Client: How does an antibody grip a surface that mixes tyrosine rings, water-loving carboxylates and exposed backbone? That is the problem at this site on the bacterial protein YjdM.

The target sequence is: MKPLPNCPKCNSEYTYEDGSILVCPECAHEWSLVAEAEQVEEEKVVKDANGSILKDGDAVTVIKDLKVKGSSSTLKIGTKVKSIRLVEGDHDIDCKIDGFGPMKLKSEFVKKA

The starting antibody Fv is: VH: QVQLQESGPGLVKPSETLSLTCTVSGFSVSSAQWHWVRQAPGKGLEWLGVIRGGGSTNYNTPFTSRLTISVDTSKNQFSLKLSSVTAADTAVYYCARSDKLAFDHWGQGTLVTVSS VL: EIVLTQSPDFQSVTPKEKVTITCRASQSISNFLHWYQQKPDQSPKLLIKHVSELESGIPSRFSGSGSGTDFTLTINSLEAEDAATYYCQQFTRLPITFGQGTKLEIK

This is the structural model for those sequences.
Amino acid sequence: MKPLPNCPKCNSEYTYEDGSILVCPECAHEWSLVAEAEQVEEEKVVKDANGSILKDGDAVTVIKDLKVKGSSSTLKIGTKVKSIRLVEGDHDIDCKIDGFGPMKLKSEFVKKA
Amino acid sequence: QVQLQESGPGLVKPSETLSLTCTVSGFSVSSAQWHWVRQAPGKGLEWLGVIRGGGSTNYNTPFTSRLTISVDTSKNQFSLKLSSVTAADTAVYYCARSDKLAFDHWGQGTLVTVSS
Amino acid sequence: EIVLTQSPDFQSVTPKEKVTITCRASQSISNFLHWYQQKPDQSPKLLIKHVSELESGIPSRFSGSGSGTDFTLTINSLEAEDAATYYCQQFTRLPITFGQGTKLEIK
């Protein structure tokens, strides 16, 4: 059997299996190899402009002025987005922004709050 | 030096609750993983469950409905309660610490007899 | 659940001889396989952790080896004080399980 992976939180090598879950006794972190492998294989890992991983429900801040299709207004640097949803496509963030309504953004133009 | 010592009644009536305490000295109960292991007379070792310093637990499958392991950090102790006991629960009960997933310290063991 | 099967269950042994005890896992396991010695009326004592790491204070005549499903405890020159029951134990996957034990007696 291959060695079990180290704890992703504290890097301890003393990890064990509890059913489909891995457990680190050093920091109490729990994670699933099956879910992580499926996520990596089937879904793109989405990162913000700083390399931080984005997930559904995260808050982000726009890091540059963006032109909005169908509007004469520009989405300004520093605009806060309370909650995002990750989607497939060129614009990988789906969200709702006060004053602009529903829209899609590229993750490269936001940073995790 | 780390020392573990089991205490509790040596005789328990059928259908009642077996209750044991492990007193830890020389080490904080908050910082490691603490186990209960038992050994029926003339038989091998059977793992019952673990409690971690933050209070999370795992129990061996046959015991999930009857076993509670708890920790008391103010007394530096952890405890076992096993409800609805029968003669099959007669055993020597050990408390133990795991470090790097090995049981490096054991209590001396206490015999609990389940009898009318 | 991972079942650990030890062999032999019992062995009567002459001092200074080499003793080999095996532990077979029902599934492949990691290197979190440990060996304990238990003398009559005593608690178990850790001998070897992580397959082959000798615990502090344990004589060098004890050694461990193996991987996957097959593991071995060796006593290279048995001494009278080694009369005991020996258990392997795994902590790769819950529930934690022990082998059924191997009792060594002195001839």
């Amino acid at each position: 059997m291959k060695p079990l992976p180290n704890c992703p939180k504290c890097n301890s090598e003393y990890t064990y299996e509890d059913g489909s879950i891995l457990v680190c006794p050093e920091c109490a972190h729990e994670w699933s190899l099956v879910a992580e492998a499926e996520q990596v294989e089937e879904e793109k890992v989405v990162k913000d402009a700083n390399g931080s991983i984005l997930k559904d429900g995260d808050a982000v801040t726009v890091i540059k002025d963006l032109k909005v299709k169908g509007s004469s207004s520009t989405l300004k640097i520093g605009t806060k987005v309370k909650s995002i949803r990750l989607v497939e496509g060129d614009h990988d963030i789906d969200c709702k922004i006060d004053g602009f309504g529903p829209m899609k953004l590229k993750s490269e133009f936001v940073k995790k709050a | 030096q780390v020392q573990l010592q089991e205490s509790g009644p040596g005789l328990v009536k059928p259908s009642e609750t077996l209750s044991l305490t492990c007193t830890v000295s020389g080490f904080s109960v908050s910082s490691a993983q603490w186990h209960w292991v038992r050994q029926a007379p003339g038989k091998g070792l059977e793992w019952l469950g673990v409690i971690r310093g933050g209070g999370s637990t795992n129990y061996n499958t046959p015991f999930t409905s009857r076993l509670t392991i708890s920790v008391d950090t103010s007394k530096n102790q952890f405890s076992l309660k096993l409800s609805s006991v029968t003669a099959a629960d007669t055993a020597v009960y050990y408390c133990a610490r795991s470090d790097k997933l090995a049981f490096d310290h054991w209590g001396q063991g206490t015999l609990v007899t389940v009898s009318s | 659940e991972i079942v650990l099967t030890q062999s032999p269950d019992f062995q009567s042994v002459t001092p200074k001889e080499k003793v080999t005890i095996t532990c077979r896992a029902s599934q492949s396991i990691s290197n979190f396989l440990h060996w304990y010695q238990q003398k009559p009326d005593q608690s178990p004592k850790l001998l070897i952790k992580h397959v082959s790491e000798l615990e502090s204070g344990i004589p060098s005549r004890f050694s461990g080896s193996g991987s996957g499903t097959d593991f071995t405890l060796t006593i290279n020159s048995l001494e009278a004080e080694d009369a005991a029951t020996y258990y392997c134990q795994q902590f790769t996957r819950l529930p934690i399980t022990f082998g059924q034990g191997t009792k060594l007696e002195i001839k």

Consultant: Each polar group it covers gives up water and needs something in return. Structures and outcomes here are computational: a prediction, not an assay, settles each comparison. HC and LC mark the antibody's heavy and light chains, and numbering runs sequentially along each chain. Each step makes one mutation in the current lead, the best design so far, and is judged against it.

Client: What does HC L101S do?

Consultant: HC Leu101, in CDR-H3, rests against the target's Tyr14, Tyr16 and Pro25. With serine, predicted affinity is lower. The variant has no reliable pose, but a small polar side chain probably cannot cover those three rings as leucine does. The starting design remains the current lead.

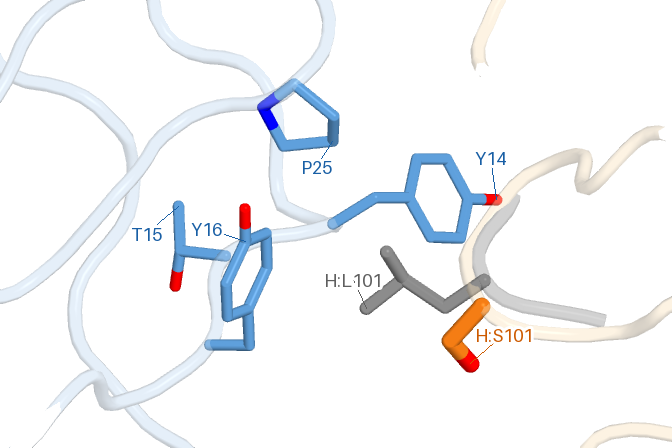
HC L101S, laid onto the earlier design's pose, with the old side chain gray, the new one orange, and target Tyr14, Thr15, Tyr16 and Pro25 blue. Only one of the repeated predictions is pictured each time, with dashes for its possible hydrogen bonds; the text follows the consensus of the predictions, so the two can differ.

Client: And LC F91Y?

Consultant: LC Phe91, in CDR-L3, lies against target Tyr16. Predicted affinity drops, so phenylalanine stays. The new contacts are uncertain. Tyrosine adds only a hydroxyl, which may lack room or a hydrogen-bonding partner here.

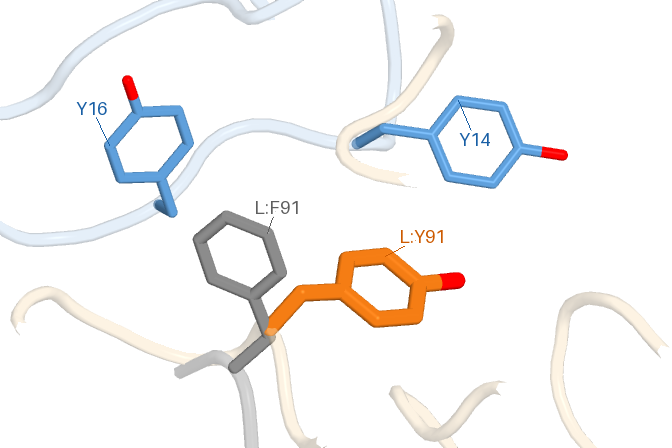
LC F91Y beside target Tyr14 and Tyr16.

Client: What about LC R93E, in the same loop?

Consultant: LC Arg93 lies along target Glu17 and forms a salt bridge with it. Reversing the charge lowers predicted affinity. No dependable pose emerges, but the likely cause is that two carboxylates now meet where opposite charges paired.

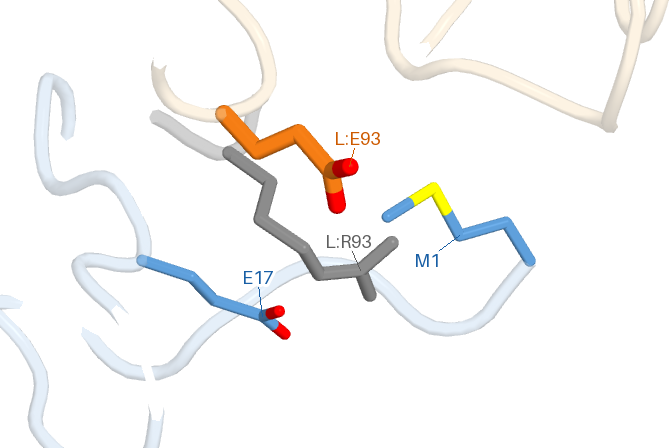
LC R93E with target Met1 and Glu17.

Client: How does LC T92R fare next door?

Consultant: LC Thr92 touches target Met1, and its backbone hydrogen-bonds to the backbone of target Glu17. Predicted affinity is lower with arginine, and its placement is unresolved. Compact, beta-branched threonine may suit this close approach of two backbones better than a long, flexible side chain.

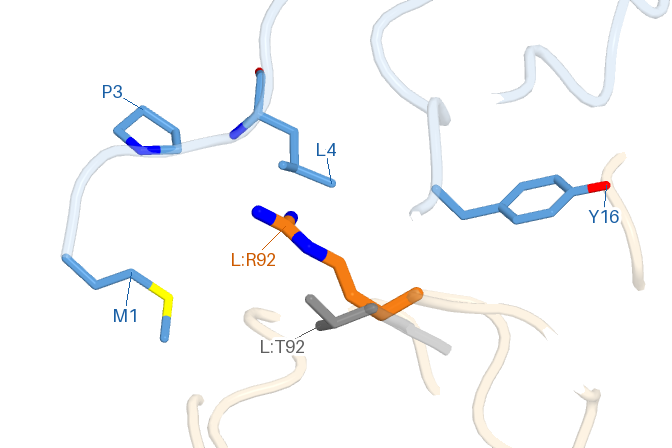
LC T92R with target Met1, Pro3, Leu4 and Tyr16.

Client: What happens with HC N58K?

Consultant: HC Asn58, in CDR-H2, hydrogen-bonds to target Asp18. Predicted affinity is higher with lysine, and this variant becomes the current lead. The lysine lies against Asp18 and forms a salt bridge with it, so the gain plausibly comes from added packing together with a well-matched polar contact.

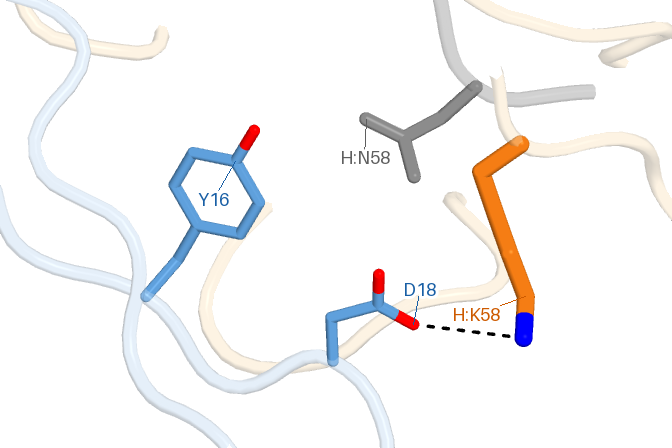
HC N58K near target Tyr16 and Asp18.

Client: And HC K100E?

Consultant: HC Lys100, in CDR-H3, leans on target Tyr14. This step gives far lower predicted affinity, and lysine stays. The variant cannot be placed with confidence. Target Glu26 is nearby and HC Asp99 is already acidic, so another carboxylate may concentrate too much negative charge.

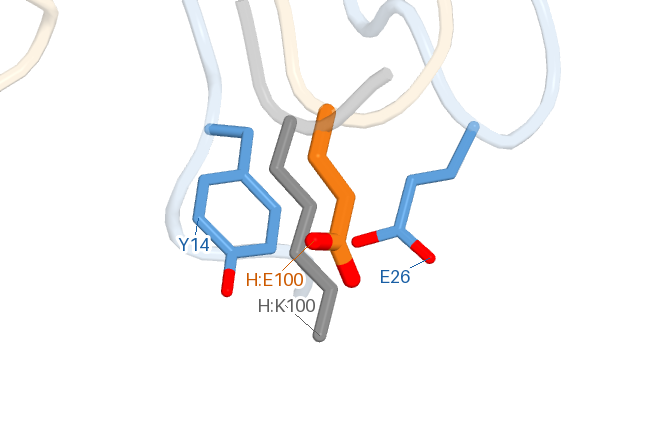
HC K100E with target Tyr14 and Glu26.

Client: What comes of LC F32W?

Consultant: LC Phe32, in CDR-L1, sits against target Tyr14. Predicted affinity rises, and the mutation joins HC N58K in the current lead. Tryptophan keeps the Tyr14 contact, reaches target Glu13 and hydrogen-bonds to the backbone of target Thr15. Its broader ring and its NH donor, which phenylalanine lacks, probably explain the gain.

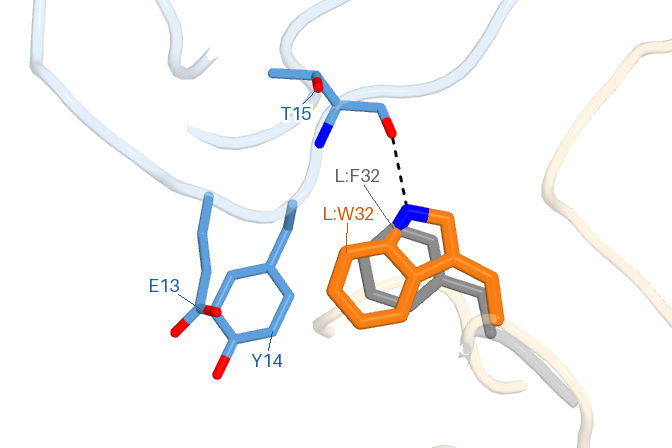
LC F32W with target Glu13, Tyr14 and Thr15.

Client: How about LC T92D?

Consultant: LC Thr92 still contacts target Met1 and pairs with the backbone of target Glu17. With aspartate, predicted affinity is far lower. There is no trustworthy pose to inspect, but aspartate lacks threonine's methyl group for packing and would bring negative charge toward an acidic strand.

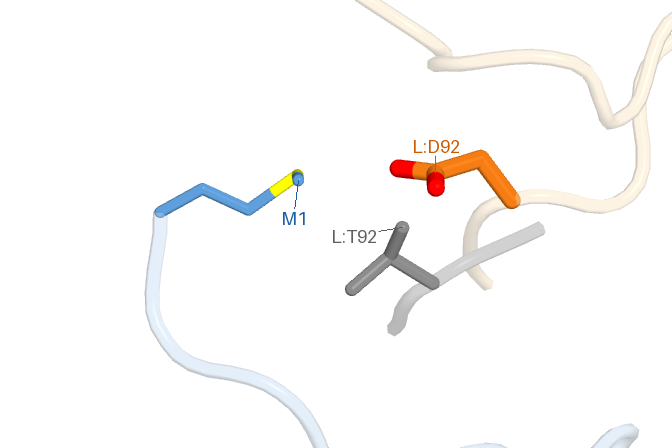
LC T92D beside target Met1.

Client: What does HC G53K change?

Consultant: HC Gly53, in CDR-H2, only grazes target Ala28. Lysine brings higher predicted affinity and is carried forward in the current lead. It lies against target Glu26 and hydrogen-bonds to that residue's backbone. No salt bridge appears, so the benefit seems to come from reaching surface that glycine cannot.

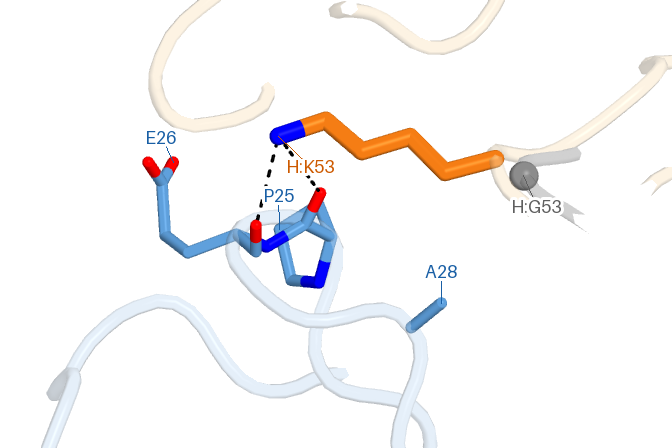
HC G53K with target Pro25, Glu26 and Ala28.

Client: And HC K100V?

Consultant: HC Lys100 still rests on target Tyr14. Predicted affinity is about the same, so the current lead keeps lysine. Valine also contacts Tyr14, suggesting that positive charge is dispensable here and that glutamate's penalty comes from adding an acid.

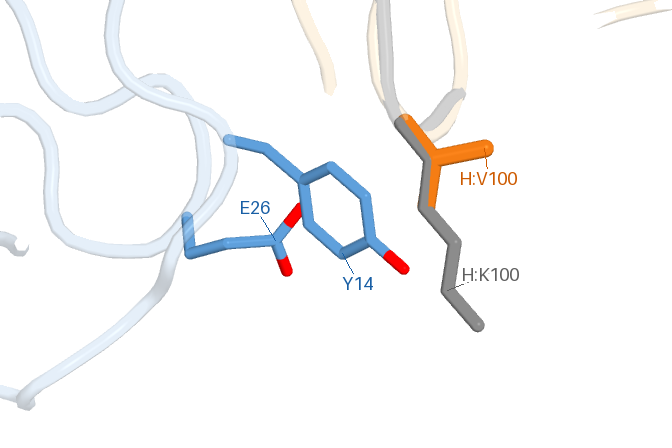
HC K100V with target Tyr14 and Glu26.

Client: What about HC S56D?

Consultant: HC Ser56, in CDR-H2, hydrogen-bonds to target Glu30. Predicted affinity hardly moves, and serine stays. Aspartate trades that bond for a negative charge close to Glu30, which looks unfavorable, so the contacts do not explain this tolerance.

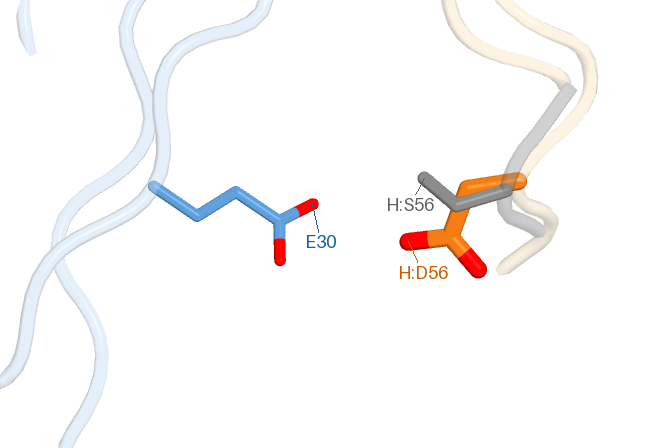
HC S56D beside target Glu30.

Client: How does HC K58H compare?

Consultant: HC Lys58 has its packing contact and salt bridge with target Asp18. Histidine leaves predicted affinity essentially unchanged, and lysine is retained. Histidine both touches Asp18 and hydrogen-bonds to it. Since the original asparagine offers only a hydrogen bond, packing plus a polar contact may matter more than a full charge.

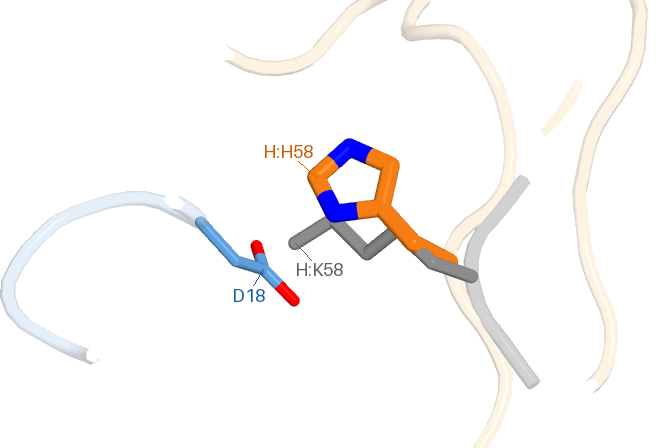
HC K58H beside target Asp18.

Client: What happens with LC S28M?

Consultant: LC Ser28, in CDR-L1, hydrogen-bonds to the backbone of target Met1. Predicted affinity stays about level, and the current lead stands. Methionine replaces the bond with packing against Met1, apparently an even exchange.

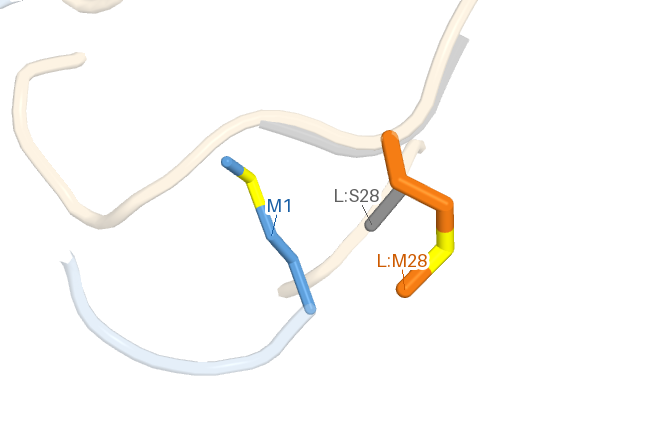
LC S28M beside target Met1, with the old binder laid onto the new pose.

Client: And LC S28D?

Consultant: This step replaces the same serine, with its bond to the backbone of target Met1. Here predicted affinity is lower. Aspartate keeps that bond and also touches Met1, but elsewhere HC Lys53 loses its packing with target Glu26, and HC Leu101 with target Pro25. The local contacts do not explain the drop; the added charge may shift how the whole antibody sits.

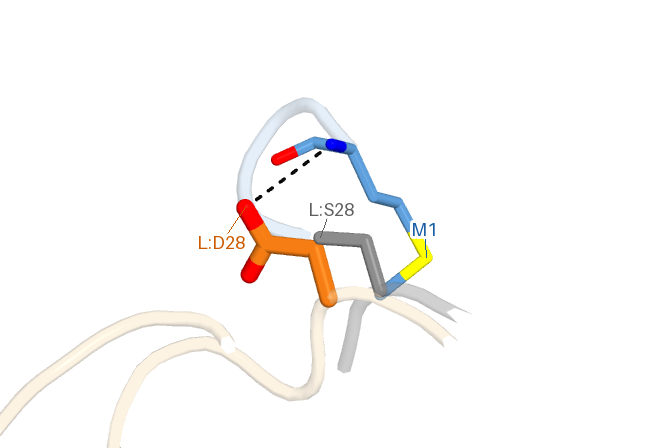
LC S28D beside target Met1.

Client: What does LC I29L do?

Consultant: LC Ile29, in CDR-L1, just brushes target Met1. There is no real change in predicted affinity, so isoleucine stays. Leucine makes equally marginal contact, and the target probably senses little difference between the two isomers.

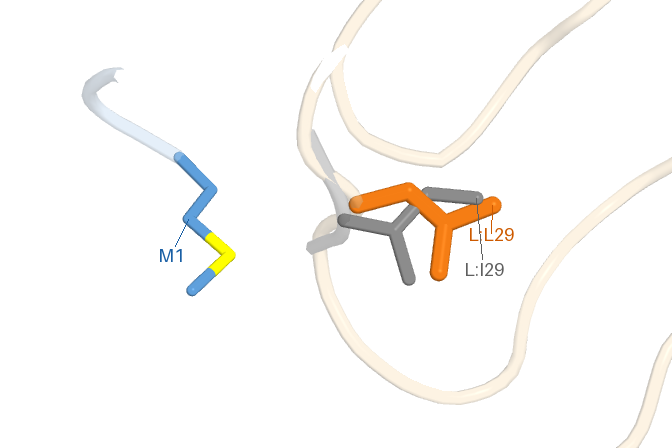
LC I29L near target Met1, with the old binder laid onto the new pose.

Client: How about LC T92P?

Consultant: LC Thr92 supplies its contact with target Met1 and its backbone bond to target Glu17. Predicted affinity is far lower with proline. The backbone bond survives, but the Met1 packing goes. So do the hydrogen bonds from LC Ser28 to target Met1 and from LC Trp32 to target Thr15, along with HC Leu101's contact with target Pro25. Proline's constrained ring may reshape CDR-L3 and disturb the wider fit.

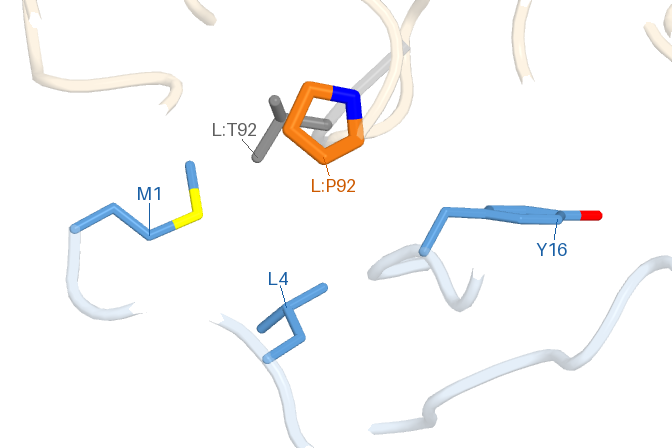
LC T92P with target Met1, Leu4 and Tyr16.

Client: Which design comes out best overall?

Consultant: The one carrying HC G53K/N58K and LC F32W. Its predicted affinity is far higher than the starting design's, and its interface is modelled with confidence.

Its sequence is: VH: QVQLQESGPGLVKPSETLSLTCTVSGFSVSSAQWHWVRQAPGKGLEWLGVIRKGGSTKYNTPFTSRLTISVDTSKNQFSLKLSSVTAADTAVYYCARSDKLAFDHWGQGTLVTVSS VL: EIVLTQSPDFQSVTPKEKVTITCRASQSISNWLHWYQQKPDQSPKLLIKHVSELESGIPSRFSGSGSGTDFTLTINSLEAEDAATYYCQQFTRLPITFGQGTKLEIK

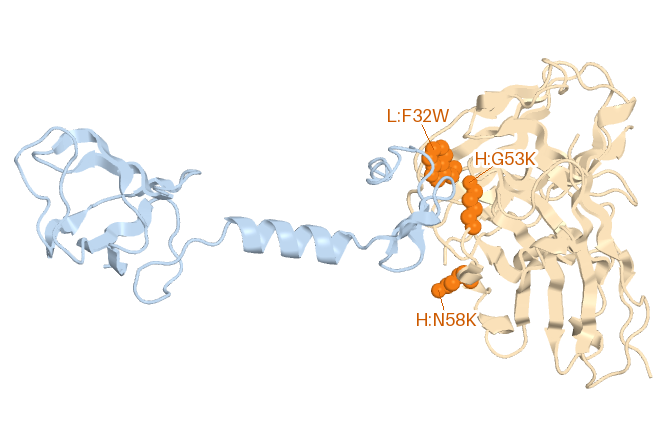
The whole final complex, with the target pale blue, the binder pale orange, and the side chains changed by HC G53K/N58K and LC F32W as orange spheres.

Client: So what does this target want from a binder?

Consultant: The predictions favor nonpolar cover for the target's Tyr14, Tyr16 and Pro25, with leucine at HC 101 and phenylalanine at LC 91. At LC 32 they favor tryptophan, which combines ring packing with a bond to the target's backbone. HC 100 can meet target Tyr14 with either lysine or valine.

Along the strand holding target Glu17, LC Thr92 and LC Leu94 make backbone hydrogen bonds. Threonine is preferred at LC 92 over arginine and, by a wide margin, over aspartate or proline. Arginine is preferred to glutamate at LC 93, although in the final model it touches Glu17 without the salt bridge.

For the other acidic residues, the predictions favor side chains that both pack and donate hydrogen bonds: lysine or histidine at HC 58 for target Asp18, and lysine at HC 53 for target Glu26 and its backbone. HC Arg52 also forms salt bridges with target Asp18 and Glu30, though no step tests its contribution.

They disfavor serine at HC 101, an added hydroxyl at LC 91, and new acids at HC 100 or LC 28, 92 and 93. Aspartate is tolerated at HC 56, so even on this acidic surface, charge has to be judged position by position.